An arginine on a helix marks the binding site of this target, a DUF6894 domain-containing protein from Methylobacterium, alongside hydrophobic strand residues and an acidic loop. The binder is a nanobody (VHH), numbered sequentially along its chain. All structures and binding changes here are computed, not measured.

Target sequence: MPRFFIDLHDGTELVRDKDGYDLPSLEAARSQAVKIMTRIAQGLSDRPGRQDYIAAVRDDAGVVRMRFRVSLDAGPVG

Starting binder sequence: QVQLVESGGGLVQPGGSLRLSCAASGSISSLSARGWYRQAPGKQRELVAHILPFNIIEYADSVKGRFTISRDNAKNTVYLQMNSLKPEDTAVYYCNEGGLGSVGGGIPGPGDSNSWGQGTQVTVSS

Here is the predicted structure of the unmutated complex.
Amino acid sequence: MPRFFIDLHDGTELVRDKDGYDLPSLEAARSQAVKIMTRIAQGLSDRPGRQDYIAAVRDDAGVVRMRFRVSLDAGPVG
Amino acid sequence: QVQLVESGGGLVQPGGSLRLSCAASGSISSLSARGWYRQAPGKQRELVAHILPFNIIEYADSVKGRFTISRDNAKNTVYLQMNSLKPEDTAVYYCNEGGLGSVGGGIPGPGDSNSWGQGTQVTVSS
């Protein structure tokens, strides 16, 4: 079963996935990354300041196959 | 595998405070949520607080402003400071380490790994 790694970063800090996920395909890895980023986005609702995060899906050869960006820009209109 | 050991539970009066600790042995995943759940008799286990990567913190609405979650990475320990305790906070409190693939801050779903502590009783009664 292929192994994929899902690294997270906020522009200044990298959280490297050292364990990885055994997933049958890149599409499954995409789904896992979306779940993780959705979970991160749920936590941003109470957080002022930076609200922009990137996930990168790496394969076991170290090649980045996908990137995701979650951005929240909630403020007064005007 | 990760082993989690809770401590700090007990009996307190309403308005009192307790601090729970959860020490982990073994390797903690960098892509995990660590936190606390609680279960009152006859009820389902519910989320109390989580710490996610980048120090993103979530609380159940019922504890916001009263409970504070924190962690000490050097000691592999997560803390829950519980202030202004109420009788409805009475429960067994479990610490948890689980994959971020869990949706909605609930108990991790199928296919996610997670570890639970043995639980520590918190009783708030006059």

Initially, the binder's L31 (CDR1) rests on target I6, L8, D17 and Y21, and its F54 (CDR2) on target L8, H9, D10, E13, V15 and Y53. Binder H50, L52 and E58 meet the arginine, R39. Each round modifies the running best, beginning with this design.

For the S30F+G101N+G105D variant in round 1, predicted binding strength shrinks sharply. Binder S30 originally hydrogen-bonds to the backbone of target R16, which phenylalanine's side chain cannot do, while the two CDR3 glycines only graze the target helix. The variant has no reliable pose, so the cause remains uncertain.

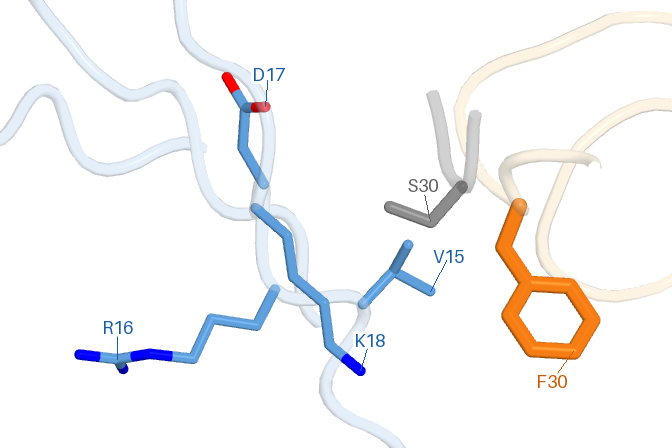
S30F beside target V15, R16, D17 and K18, with the old side chain gray, the new one orange and target residues blue. Only one of the repeated predictions is pictured each time, with dashes for its possible hydrogen bonds; a bond that most other predictions lack is treated as absent in the text.

With L31F+F54G in round 2, the binder is expected to bind far less tightly. No dependable placement emerges. Both main hydrophobic contacts change at once, and removing the F54 ring plausibly leaves the surface around target L8, V15 and Y53 uncovered.

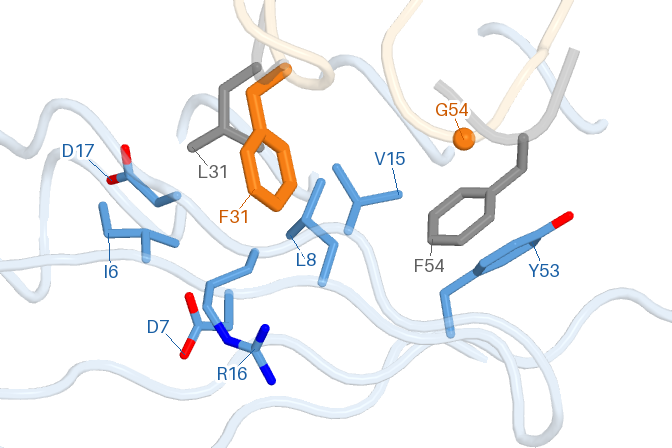
L31F+F54G laid onto the earlier pose, near target L8, V15, D17 and Y53.

In round 3, the modelled effect of S29G+L100Y+D112L on binding is strongly detrimental. Of the original binder residues, only L100 in CDR3 makes firm contact, against target I36. Tyrosine may be too bulky there, but the pose is unresolved and no substitution is isolated.

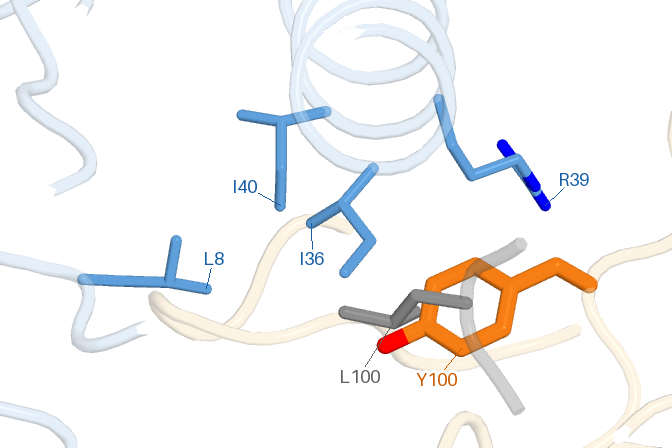
L100Y laid onto the earlier pose, near target L8, I36, R39 and I40.

Should L52H+G105S be made, as in round 4, recognition of the target is predicted to deteriorate greatly. Binder L52 lies against target R39, whose long aliphatic stem may suit leucine better than a polar ring. The new contacts cannot be assigned with confidence.

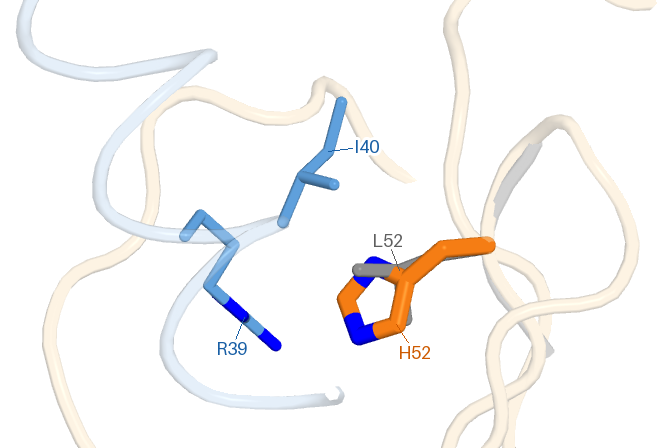
L52H beside target R39 and I40.

In comparison to the running best, the binder carrying L31I+F54Y+G101E in round 5 shows a large predicted loss of affinity. It lacks a credible pose. The first two substitutions are conservative, yet altered branching or an added hydroxyl could disturb a close fit, as could the new CDR3 charge.

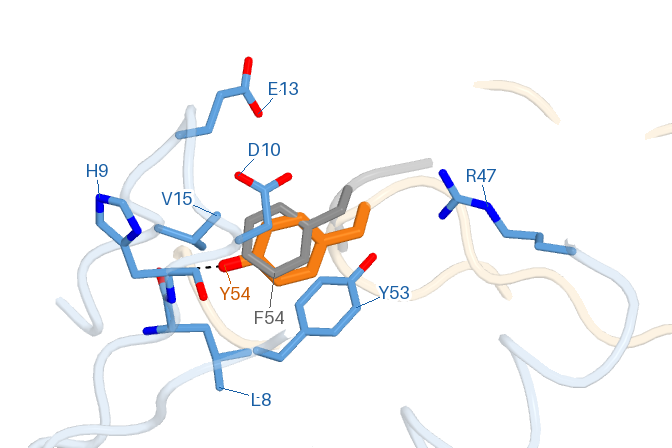
F54Y among target L8, H9, D10, E13, V15 and Y53.

For the L31K+G101R variant in round 6, computed binding strength falls. Its placement is uncertain, but lysine at binder position 31 would bring charge to the nonpolar target residues I6 and L8, a cost that nearby D17 may not offset.

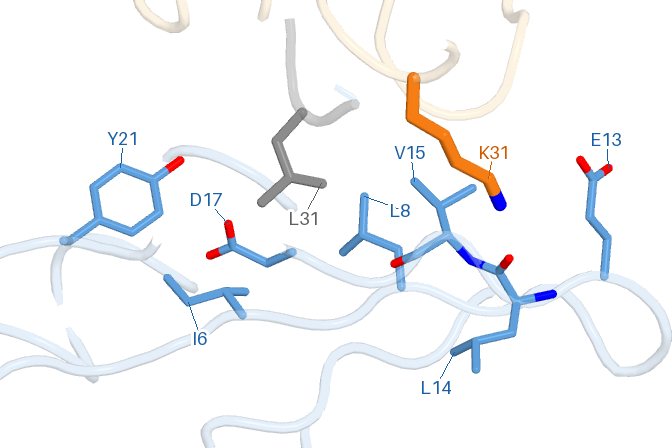
L31K laid onto the earlier pose, near target I6, L8, D17 and Y21.

With L31R+G101Y in round 7, the binder is expected to bind much less tightly, again without a settled pose. Charge on the hydrophobic patch is a possible cause. However, every variant so far that replaces binder G101 also carries other changes, leaving that glycine's role unclear.

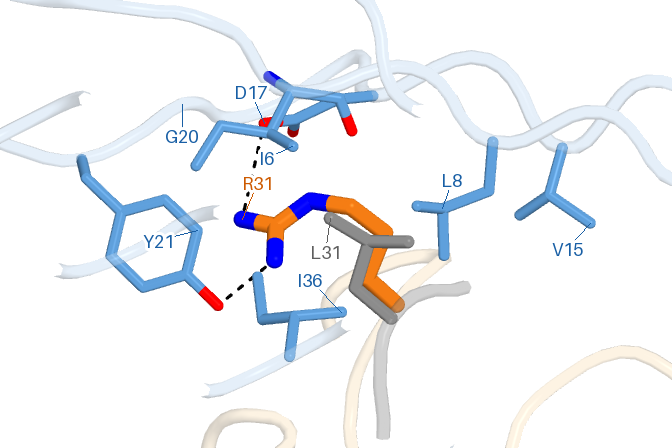
L31R near target I6, L8, D17, Y21 and I36.

In round 8, the predicted effect of N55G+D112E on binding is favorable. Binder D112 has no stable contact, whereas the longer glutamate hydrogen-bonds to target Q32. Position 55 only brushes target R47 before and after. Extra reach may help, although the pose also shifts and the two effects cannot be separated. This variant becomes the running best.

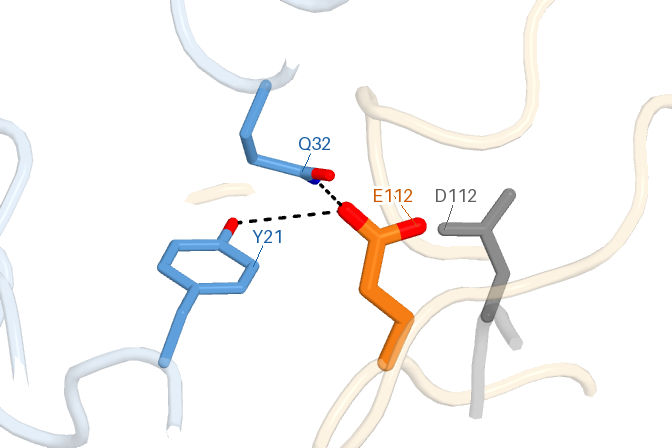
D112E beside target Y21 and Q32.

Should L52K+G55D be made, as in round 9, modelled recognition deteriorates severely. No trustworthy pose results. Lysine would place a positive charge beside target R39, and together with the histidine variant this suggests that binder position 52 prefers a nonpolar side chain.

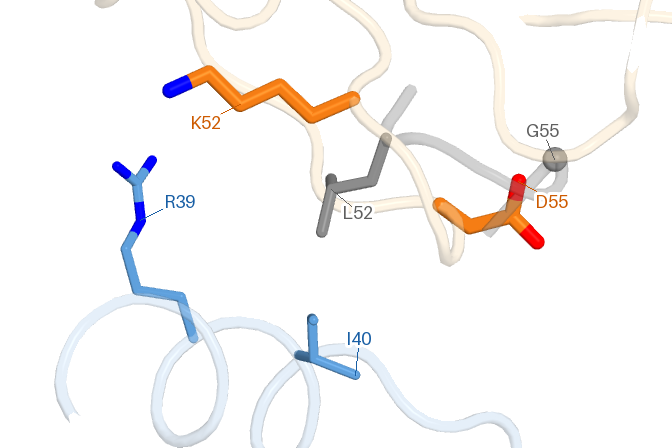
L52K+G55D, with target R39 and I40.

Compared with the running best, the binder carrying F54L+P110T in round 10 shows a predicted loss of affinity. Binder L54 keeps target Y53 but trades the ring's other partners for G43 and L44, while binder L31 picks up Y53. Position 110 loses its faint contact with target Y21. The rearrangement suggests that leucine cannot fill the ring's place.

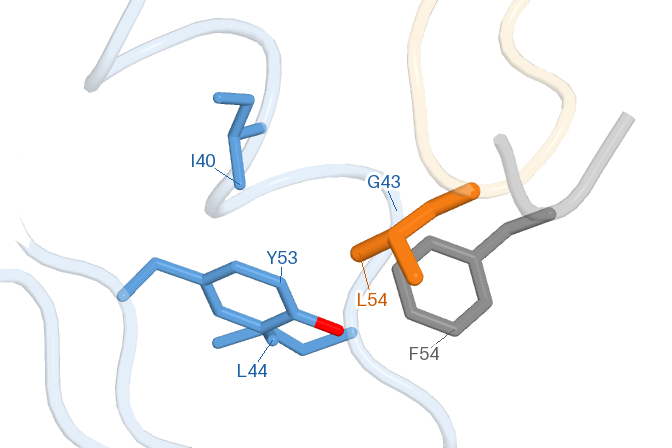
F54L with the old binder laid onto the new pose, near target I40, G43, L44 and Y53.

For the S29R+V103S variant in round 11, predicted binding strength grows. Where binder S29 only skims target D19, arginine lies against it and hydrogen-bonds to the G20 backbone. Binder S30 adds a backbone hydrogen bond to D19. A long, positive side chain plausibly suits this acidic loop, even as V103S gives up packing on target K35 and R39. Both substitutions are carried forward.

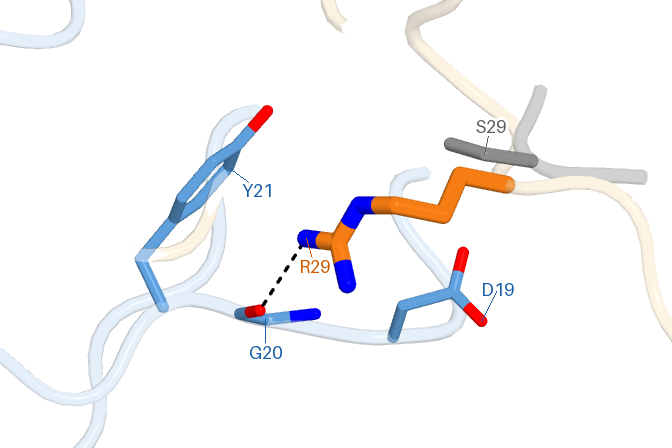
S29R beside target D19, G20 and Y21.

With S30N+F54W in round 12, the binder is expected to bind far less tightly. Binder N30 keeps the bond to the target R16 backbone and meets K18, but loses the bond to D19. Tryptophan retains all of phenylalanine's partners and adds target I40. These contacts do not readily explain so large a decline.

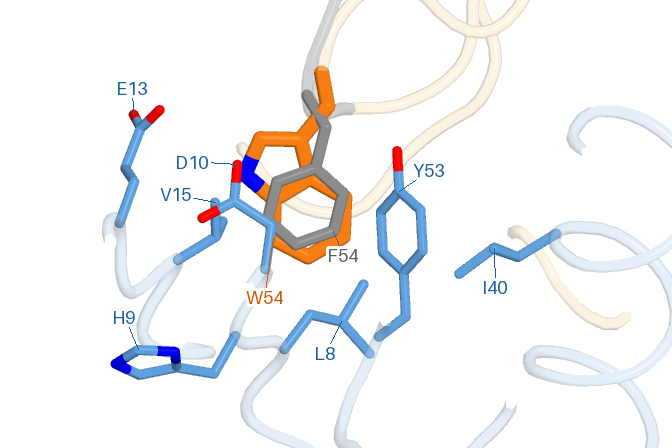
F54W among target L8, H9, D10, E13, V15, I40 and Y53.

In round 13, the computed effect of R29M+I56M on binding is strongly detrimental. Binder M29 barely reaches target D19 and loses the G20 bond, while S30 exchanges its R16 bond for bonds to K18 and D19. Binder M56 adds target I40 to isoleucine's partners G43, L44 and Y53, but binder E58 and L100 lose packing on the helix. Removing arginine's hold on the loop probably contributes.

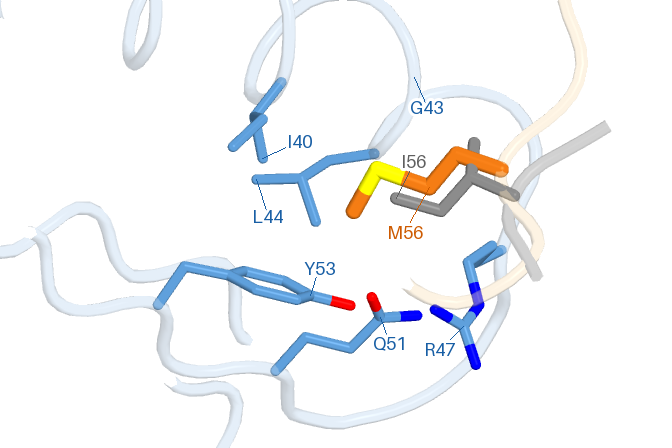
I56M near target I40, G43, L44 and Y53.

Should I28L+G111P be made, as in round 14, recognition is predicted to deteriorate. Neither binder position has more than a glancing contact, yet R29 loses target D19 and G20, and L100 loses target R39. Binder S30 gains a bond to the K18 backbone. The substitutions may act indirectly, through loop shape.

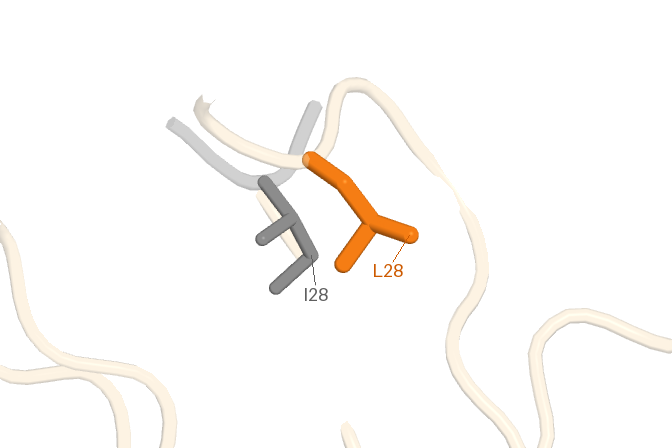
I28L, with no target residue close enough to be drawn.

Relative to the running best, the binder carrying S30Q+E112M in round 15 shows a modelled loss of affinity. Binder Q30 forfeits serine's bonds to target R16 and D19. Binder M112 still lies against target Y21 but no longer bonds to Q32, and L100 slips off R39. Lost hydrogen bonds are a likely cost.

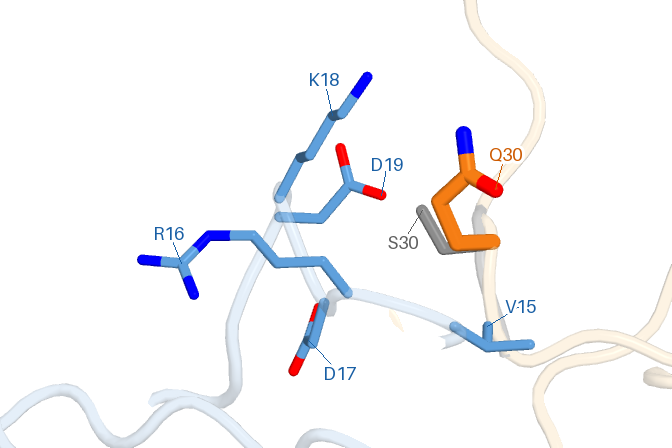
S30Q beside target V15, R16, D17, K18 and D19.

For the S30T+L31A variant in round 16, predicted binding strength shrinks. Binder T30 contacts target V15 in place of serine's hydrogen bonds, and A31 retains only a light touch on L8. Binder R29 moves from target D19 to Y21 and a salt bridge with D17, which apparently does not compensate.

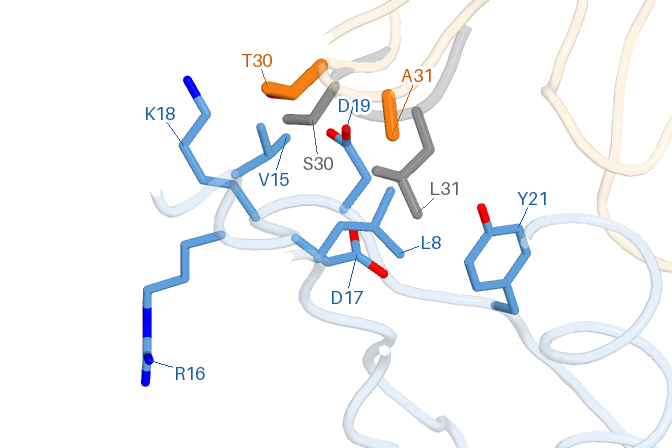
S30T+L31A near target L8, V15, R16, D17, D19 and Y21.

With S30Y+L31F in round 17, the binder is expected to bind less tightly. Binder Y30 likewise trades hydrogen bonds for target V15, while F31 gains V15 and I36 but loses Y21. Binder R29 shifts from target D19 to Y21, and P110 reaches target L23. Added hydrophobic contact seems a poor replacement for the original fit against the loop.

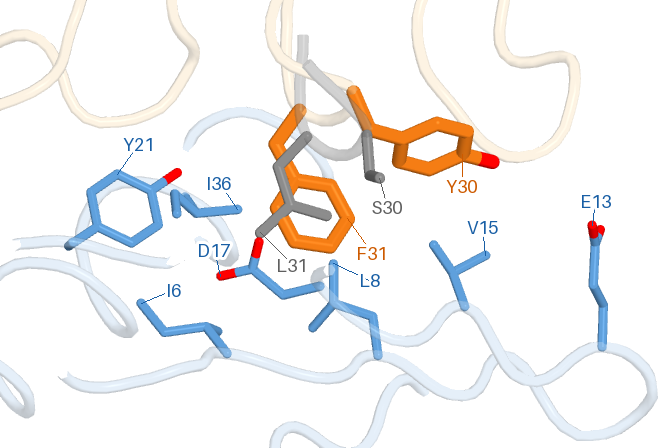
S30Y+L31F near target I6, L8, V15, D17, Y21 and I36.

In round 18, the predicted effect of A33E+E58I+G99D on binding is favorable. Binder position 33, previously without a stable contact, now forms a salt bridge with target R39. Position 58 gives up its own bridge to R39 and packs against R39, Q42 and G43, while D99 only grazes target Y21. Binder S30 adds a bond to D19, although H50 and L100 lose R39, and I56 loses L44. Relocating the acid plausibly preserves charge pairing while freeing position 58 for nonpolar contact. All three substitutions are retained.

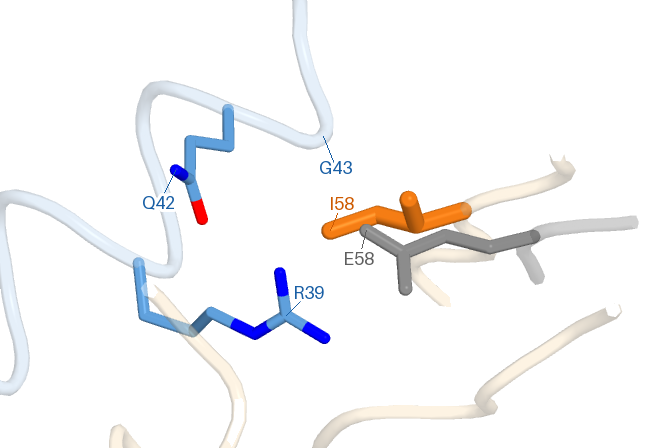
E58I beside target R39, Q42 and G43.

The best design overall carries S29R+A33E+N55G+E58I+G99D+V103S+D112E. It has a confidently modelled interface and is predicted to bind far better than the start.

Final binder sequence: QVQLVESGGGLVQPGGSLRLSCAASGSIRSLSERGWYRQAPGKQRELVAHILPFGIIIYADSVKGRFTISRDNAKNTVYLQMNSLKPEDTAVYYCNEGDLGSSGGGIPGPGESNSWGQGTQVTVSS

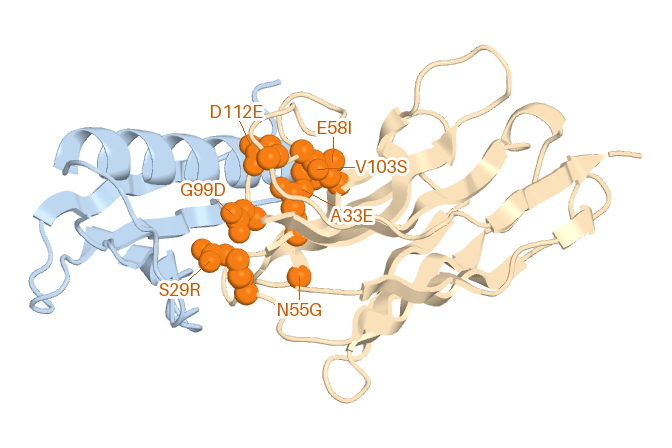
The final complex, with the target pale blue, the binder pale orange and side chains that differ from the start as orange spheres.

The predictions favor a binder with leucine at 31 and phenylalanine at 54, covering the hydrophobic surface around target L8. Against the acidic loop, they favor arginine at 29 and a small, hydrogen-bonding serine at 30. Target R39 is best served by glutamate at binder position 33, with nonpolar L52 and I58 alongside. Binder I56 and L100 cover target I40 and I36, respectively, and the G104 backbone bonds to target Q42. Glutamate at 112 supplies a polar contact with the helix, in the final model a salt bridge to target K35.

The same predictions argue against positive charge at 31 or 52, larger residues at 30, resizing 31 or 54, and changes that may distort the contacting loops. Because every round combines substitutions, these preferences remain inferences about individual positions.